Scientist: A phenylalanine on a loop of the target sits amid a cluster of binder side chains. The target is a DUF2147 domain-containing protein from an Alphaproteobacteria bacterium, and the binder has three helices.

Target: MRRSLVLASMALLAAQASAQQPGVMGTWLTASGVAQVKIEPCADAKNGPVCGTIVGLINPKGPDGQVVAPDAATDYRNENAALRNRKVIGMPLIWGFKKTSDPNSFEDGHIYNGENGKTYTANISLQPDGKLRLRGYVGTPLFGETQVWTRVQ

Starting binder: QKLKKKELKKLYKKGMKALKKYMKKNGVPDEAAVFKAFKYFAAEKGMSYEEYVVYTYRRLLQQQ

Predicted starting complex, target first:
């Protein structure tokens, strides 16, 4: 009986690929409600397993405090002058995480705060309620604050 | 409950000393960067800088 073993193997591989759970992956609304962040595998493996980029903005403000179009918003508070003209849409927001024993938890990454131009150390984890917990800190997690993001997609 | 002004000042001084000692003992570098970050964290929580120092000091004490 030499029938269709190859076809069954191909079907199983396809089913496994389509059954993956998103975990921390997907699009998230930030705690302040002003940005949407897409979390996905990093394009460059040197940046760790998960990266987040801004994909949407709600009523962003420019340097004069006036609302600007989302596609016109720039990273004008960045400490690095070379980055101040970059668009906020498409810019990296979180990166550089290490995996933990929990596939829904990542540590020792970076989170950029466009409101003050600073980058902090970050831990992220998926909460039981499906929300994303992010803790940004300096030096030690004790010296930090927690944000909770809600899934859009 | 908000602290009275006199008690806040007392706890702030105590908290600053304790947080600096904690940072030295635990190898947390760059105290200036930490206290600069506290100003931004305080603003995000709607607290004064002094209130945020006391708030963080209380979290330190709860760690045991």
């Amino acid at each position: 009986m030499r029938r269709s073993l190859v076809l069954a193997s191909m079907a199983l591989l396809a089913a496994q690929a389509s059954a993956q759970q998103p975990g921390v992956m997907g699009t998230w609304l930030t705690a302040s409600g002003v940005a949407q962040v897409k979390i996905e595998p990093c394009a460059d493996a040197k940046n760790g397993p998960v990266c987040g980029t801004i994909v949407g903005l709600i009523n962003p403000k420019g340097p004069d405090g006036q609302v600007v179009a989302p596609d016109a918003a720039t990273d004008y508070r960045n400490e690095n002058a070379a980055l101040r003209n970059r668009k906020v849409i498409g810019m990296p927001l979180i990166w550089g995480f290490k995996k933990t024993s929990d596939p829904n938890s990542f540590e020792d990454g970076h989170i950029y705060n466009g409101e003050n131009g600073k980058t902090y150390t970050a831990n992220i984890s998926l909460q039981p309620d499906g929300k994303l917990r992010l803790r940004g800190y300096v030096g030690t997690p004790l010296f930090g604050e927690t944000q909770v993001w809600t899934r859009v997609q | 409950q908000k602290l009275k002004k006199k008690e806040l000042k007392k706890l702030y001084k105590k908290g600053m000393k304790a947080l600096k000692k904690y940072m030295k003992k635990n190898g947390v570098p760059d105290e200036a960067a930490v206290f600069k970050a506290f100003k931004y964290f305080a603003a995000e929580k709607g607290m004064s800088y002094e209130e945020y120092v006391v708030y963080t000091y209380r979290r330190l004490l709860q760690q045991q």

Colleague: That is the target's Phe143. Every structure here is computed, and each effect comes from comparing predicted interfaces, with nothing measured.

Scientist: We begin with the binder's Ala43 to Glu, on helix 2, where alanine has no steady target contact. Does the modelled complex tighten or loosen?

Colleague: Neither, so the starting design remains the baseline. Glutamate finds no steady partner either.

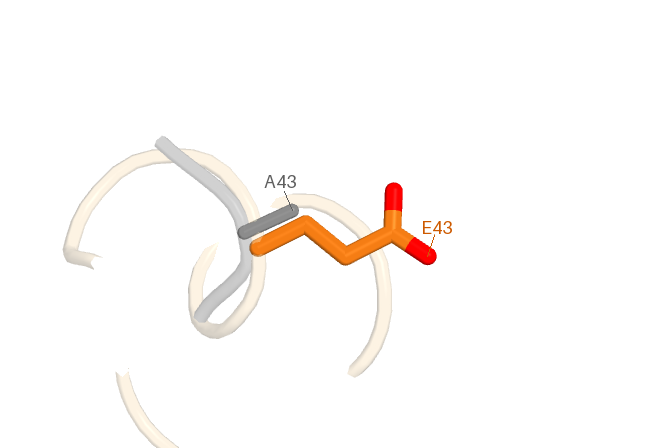
Ala43 to Glu, with no target residue near enough to draw; close-ups show old side chains gray, new ones orange and target residues blue. The close-ups each come from a single predicted structure, whose polar contacts are dashed; a bond that most other predictions lack is treated as absent in the text.

Scientist: The binder's Tyr22, on helix 1, rests against the target's Leu142 and Phe143. Does Tyr22 to Lys hurt predicted binding?

Colleague: Yes, badly. Lysine reaches both, but a charged, flexible chain probably covers these greasy residues less well than a ring.

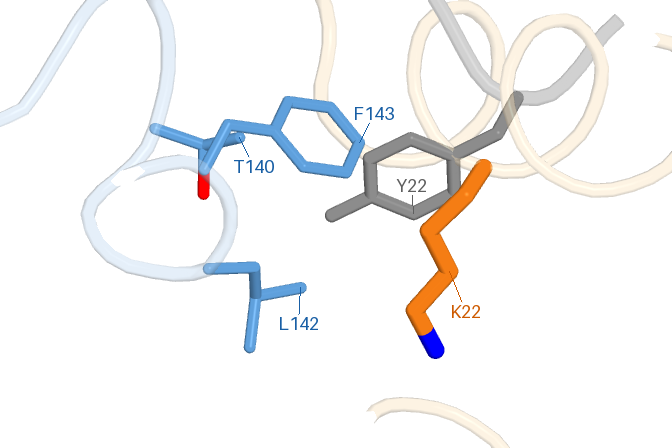
Tyr22 to Lys, with the target's Thr140, Leu142 and Phe143.

Scientist: Arg59, on binder helix 3, forms a salt bridge with the target's Glu145 and hydrogen bonds to the backbone of Leu142 and Gly144, though it lies near positively charged Arg135. With Arg59 to Trp, would binding suffer?

Colleague: Yes, severely, in the model. Tryptophan only leans on Leu142. The polar links vanish, and the rigid ring may fit poorly.

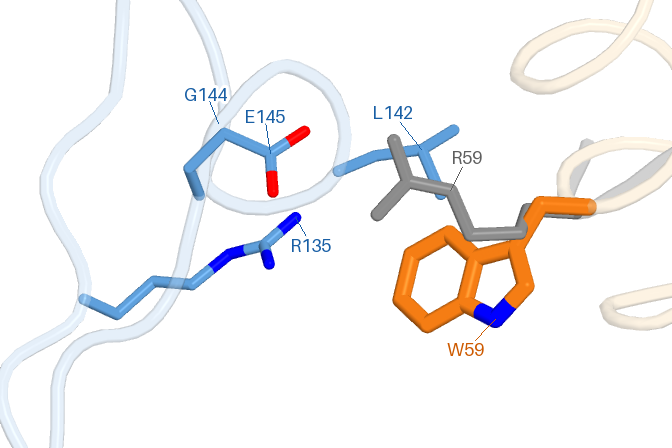
Arg59 to Trp, with the target's Arg135, Leu142, Gly144 and Glu145.

Scientist: What would you expect from Arg59 to Tyr, replacing those same contacts?

Colleague: Probably weaker binding, though less drastically. Tyrosine also touches only Leu142, its hydroxyl restoring none of arginine's bonds.

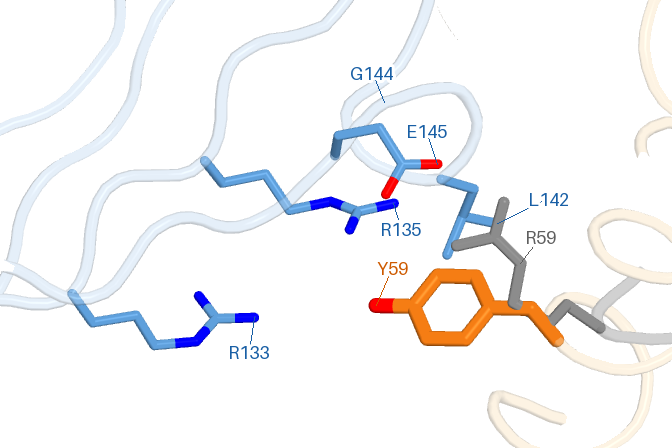
Arg59 to Tyr, with the target's Arg133, Arg135, Leu142, Gly144 and Glu145.

Scientist: On binder helix 2, Phe38 touches the target's Phe143, and Glu44 hydrogen bonds to Asn113. Which way does binding move with Phe38 to Trp plus Glu44 to Gln?

Colleague: Upward, by prediction, and this becomes the baseline. Trp38 stays on Phe143, Gln44 has no steady contact, and the binder's Tyr40 now bonds to Asn113. The larger ring may cover Phe143 better, but neither mutation can be credited alone.

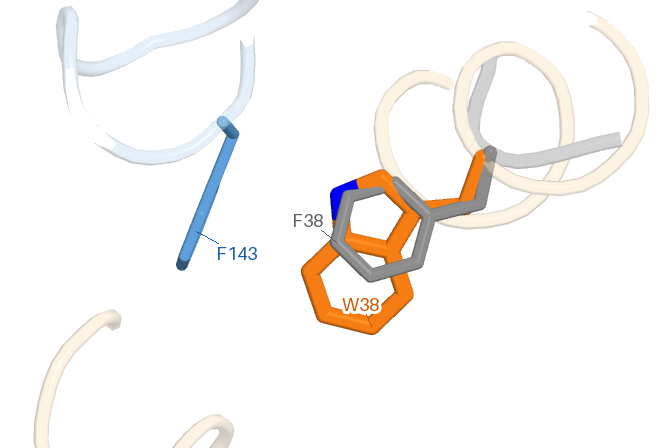
Phe38 to Trp, with the target's Phe143.

Scientist: The binder's Phe41, also on helix 2, lies against the target's Tyr120, Gly144 and Glu145. Does Phe41 to Trp tighten or loosen the modelled complex?

Colleague: It tightens it, and joins the baseline. Tryptophan keeps those contacts and adds Tyr137 and Phe143. Glycine has no side chain, which probably leaves room for a broad ring spanning strands and loop.

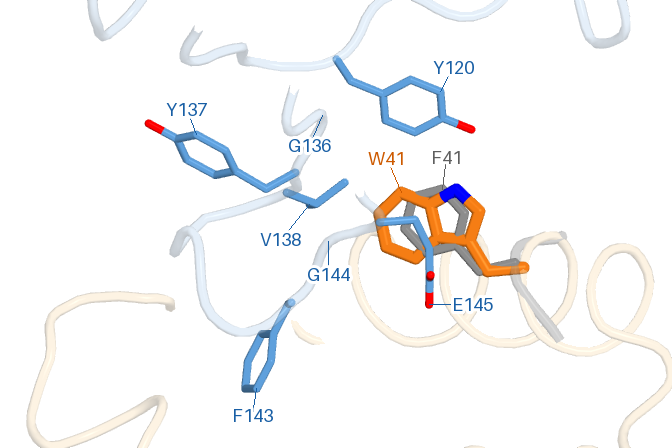
Phe41 to Trp, with target residues including Tyr120, Tyr137, Phe143, Gly144 and Glu145.

Scientist: Tyr52, on binder helix 3, presses against the target's Glu145 and hydrogen bonds to it. Does Tyr52 to Gln hurt?

Colleague: Yes, predicted binding falls sharply. Glutamine only grazes Glu145, apparently lacking the reach. The binder's Trp41 also loses Tyr137, and Tyr22 loses a hydrogen bond it makes to the target's Thr140 in the baseline.

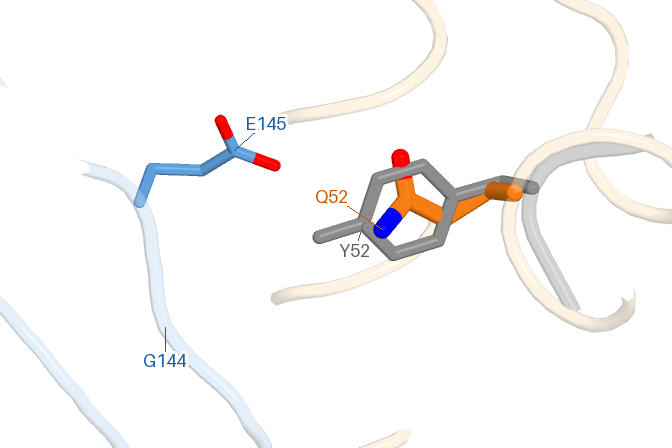
Tyr52 to Gln, with the target's Gly144 and Glu145.

Scientist: The binder's Met23, on helix 1, touches the target's Phe143, while Val28, in the following loop, meets Gly139 and Thr140. Would binding suffer with Met23 to Lys and Val28 to Ile?

Colleague: Yes, the model says so. Both keep their contacts, and isoleucine adds Phe143. A charge beside that ring may be costly, but the two effects can't be separated.

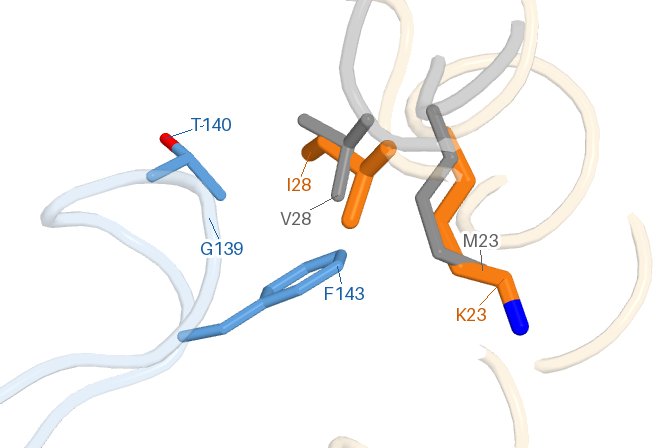
Val28 to Ile and Met23 to Lys, with the target's Gly139, Thr140 and Phe143.

Scientist: The binder's Leu19, on helix 1, touches the target's Phe143, and Leu60, on helix 3, touches Leu142. What do you expect from Leu19 to Ala with Leu60 to Val?

Colleague: Probably much weaker binding. The model cannot place this binder reliably, so new contacts are unknown. Shortening both side chains may leave gaps around the target's hydrophobic loop.

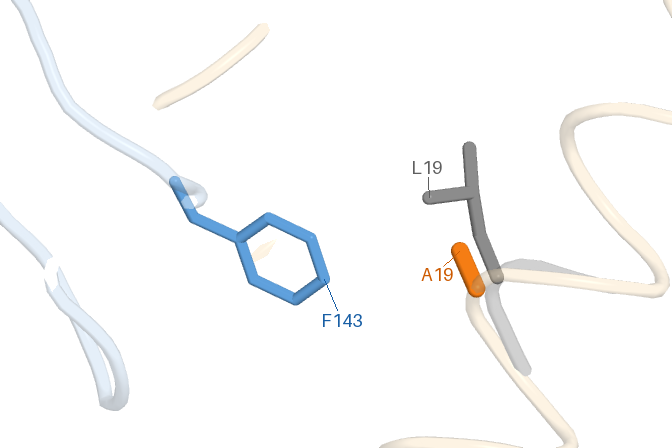
Leu19 to Ala, laid onto the baseline's pose, with the target's Phe143.

Scientist: And the direction for Val28 to Phe, by the target's Gly139 and Thr140, together with Leu60 to Ile, by Leu142?

Colleague: Steeply downward, by prediction. Both retain their partners and Ile60 gains Phe143, but the binder's Tyr22 loses Thr140, and Thr56 loses Phe143. The new shapes may displace their neighbours.

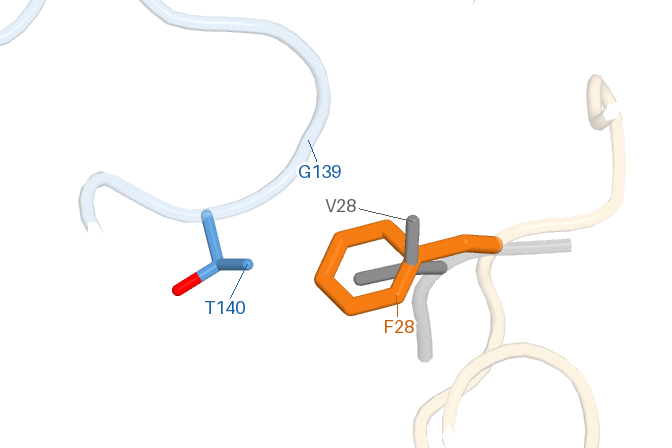
Val28 to Phe, with the target's Gly139 and Thr140.

Scientist: Lys45, on binder helix 2, forms a salt bridge with the target's Glu145. Does Lys45 to Phe, with Leu60 to Phe beside Leu142, tighten or loosen the modelled complex?

Colleague: It loosens it greatly, leaving no dependable pose. Phenylalanine cannot pair with Glu145's charge, though crowding at position 60 could also be responsible.

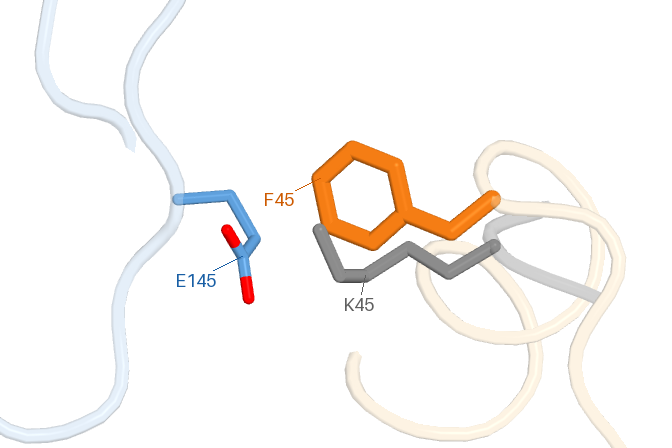
Lys45 to Phe, with the target's Glu145.

Scientist: Ala37, on binder helix 2, just brushes the target's Tyr120 and Val138. Does Ala37 to Arg hurt, paired with Leu60 to His at the Leu142 contact?

Colleague: Yes, heavily in the prediction, and the binder's placement is uncertain. Both put larger or more polar groups against hydrophobic surface, so either might be responsible.

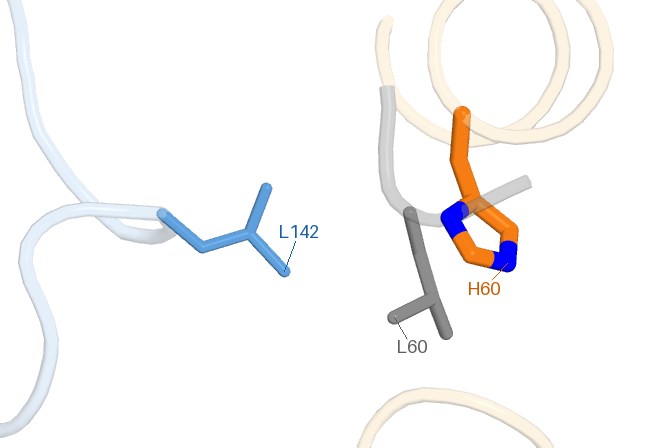
Leu60 to His, laid onto the baseline's pose, with the target's Leu142.

Scientist: The binder's Tyr22 holds the target's Thr140, Leu142 and Phe143, and Tyr52 holds Glu145. Would binding suffer with Tyr22 to Ala and Tyr52 to His?

Colleague: Yes, predicted binding drops far, and no convincing arrangement emerges. That fits the earlier losses at each tyrosine, and both replacements are probably too short.

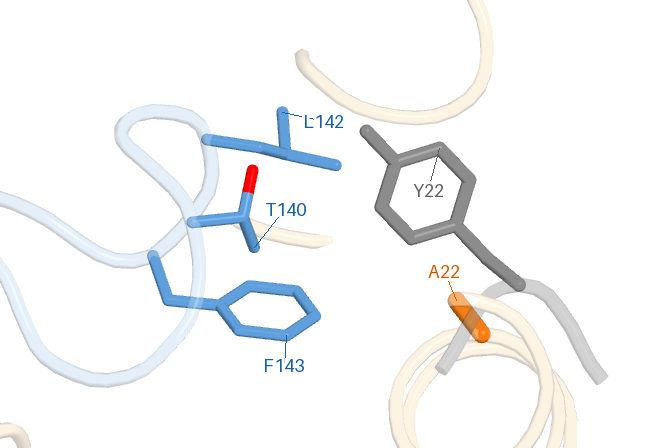
Tyr22 to Ala, with the target's Thr140, Leu142 and Phe143.

Scientist: Lys36, on binder helix 2, touches the target's like-charged Lys118. In this baseline, Arg59 lies near Arg135 and bonds only to Gly144's backbone. What do you expect from Lys36 to Pro with Arg59 to Met?

Colleague: Probably little change, so the baseline stays. Proline has no steady contact, while methionine rests on Leu142. Removing two repulsions may offset the lost bond, and flexible methionine may fit where rings did poorly, though the pairing could mask opposite effects.

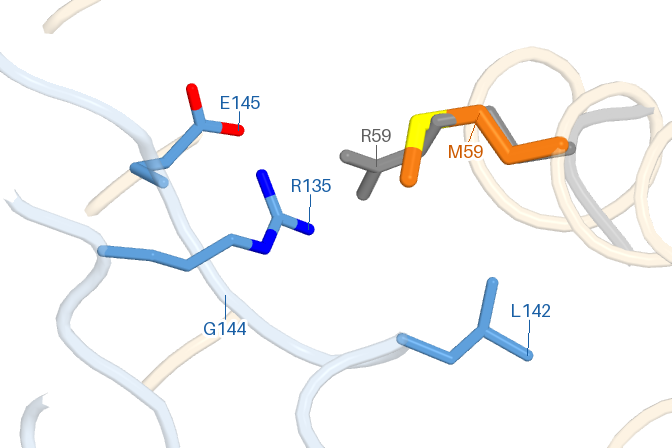
Arg59 to Met, with the target's Arg135, Leu142, Gly144 and Glu145.

Scientist: The binder's Met23 touches the target's Phe143, and Trp41 spans Tyr120, Tyr137 and Phe143 through Glu145. Which direction for Met23 to Trp plus Trp41 to Gln?

Colleague: Far downward in the model, without a trustworthy pose. Losing the broad ring is a plausible cause, but extra bulk at position 23 may contribute.

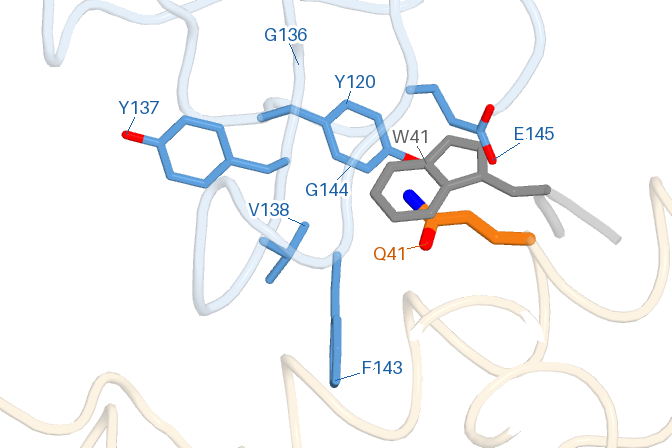
Trp41 to Gln, with target residues including Tyr120, Tyr137, Phe143, Gly144 and Glu145.

Scientist: Does Ala37 to Tyr, where alanine skims the target's Tyr120 and Val138, tighten or loosen the modelled complex?

Colleague: It loosens it considerably. Tyrosine contacts Tyr120, Tyr137, Val138 and Gly144 and bonds to Gly136's backbone. But the binder's Trp41 loses Tyr120, and Tyr22 loses Thr140, suggesting the new ring competes for occupied space.

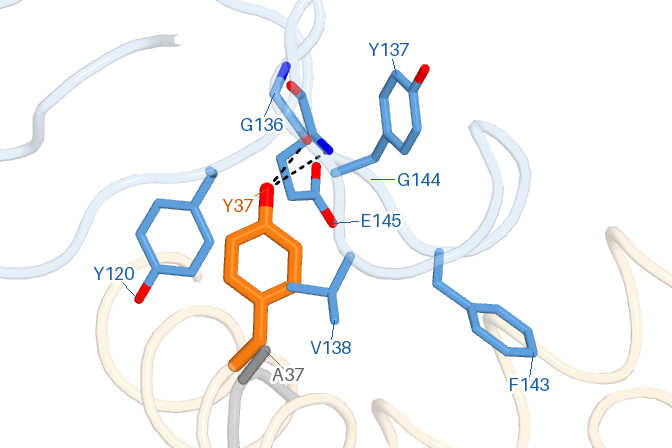
Ala37 to Tyr, with target residues including Tyr120, Gly136, Tyr137, Val138 and Gly144.

Scientist: Does Trp41 to Asn hurt, at that position spanning the target's strands and loop?

Colleague: Yes, the predicted loss is large. Asparagine reaches only Glu145, and the binder's Tyr22 and Val28 lose Thr140. Arg59 regains its salt bridge, which apparently cannot make up for the ring.

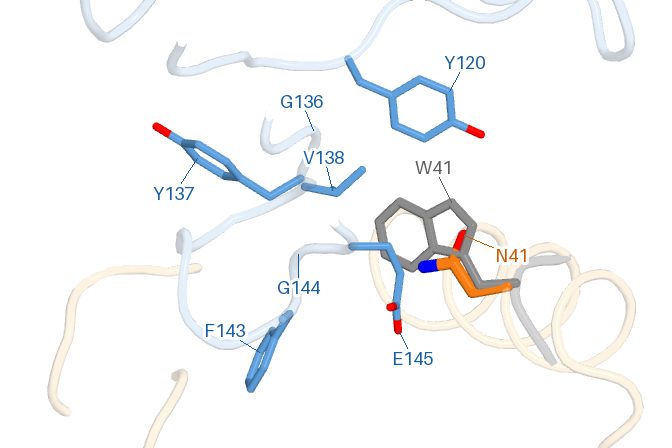
Trp41 to Asn, with target residues including Tyr120, Tyr137, Phe143, Gly144 and Glu145.

Scientist: Would binding suffer with Leu60 to Ile alone, at the contact with the target's Leu142?

Colleague: Yes, by prediction, though less than with Val28 to Phe added. Isoleucine keeps Leu142 and gains Phe143, but the binder's Tyr22 loses Thr140 and Leu142. Branching nearer the backbone may shift the packing.

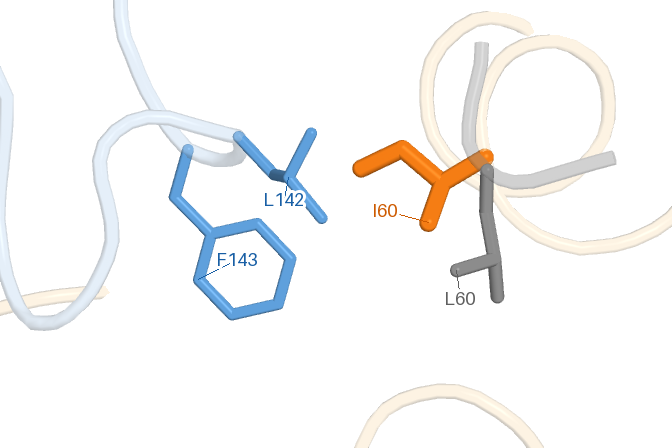
Leu60 to Ile, with the target's Leu142 and Phe143.

Scientist: Which design comes out best?

Colleague: The one carrying Phe38 to Trp, Glu44 to Gln and Phe41 to Trp. It is predicted to bind far better than the start, with a confidently modelled interface.

Final binder: QKLKKKELKKLYKKGMKALKKYMKKNGVPDEAAVFKAWKYWAAQKGMSYEEYVVYTYRRLLQQQ

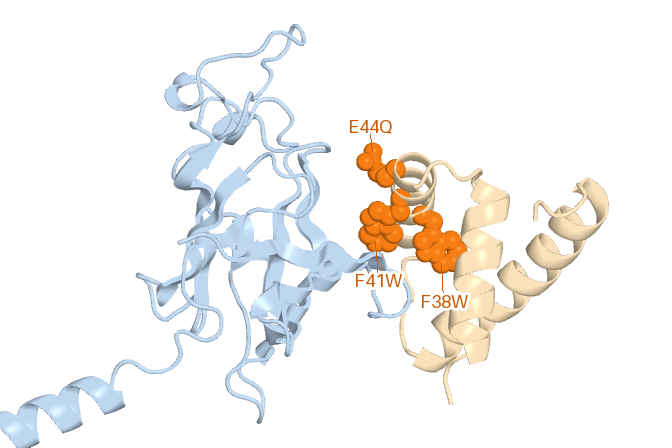
The final complex, with the target pale blue, the binder pale orange and side chains differing from the start as orange spheres.

Scientist: So what does this target want?

Colleague: The predictions favor a close hydrophobic fit around its Leu142 and Phe143, supplied by the binder's Leu19, Tyr22, Met23, Trp38 and Leu60. Position 41 does best with tryptophan, bridging that loop and the strands. The target's Glu145 suits a long hydrogen bond donor, Tyr52, and probably the positive charge of Lys45. Position 43 tolerates glutamate, and 59 accepts methionine, at least alongside Pro36.

The predictions argue against replacing either of those tyrosines, small polar residues at 41, aromatic rings at 59, bulk at 37 and probably 28, and even isoleucine at 60. Added contacts tend to disappoint when they dislodge existing ones.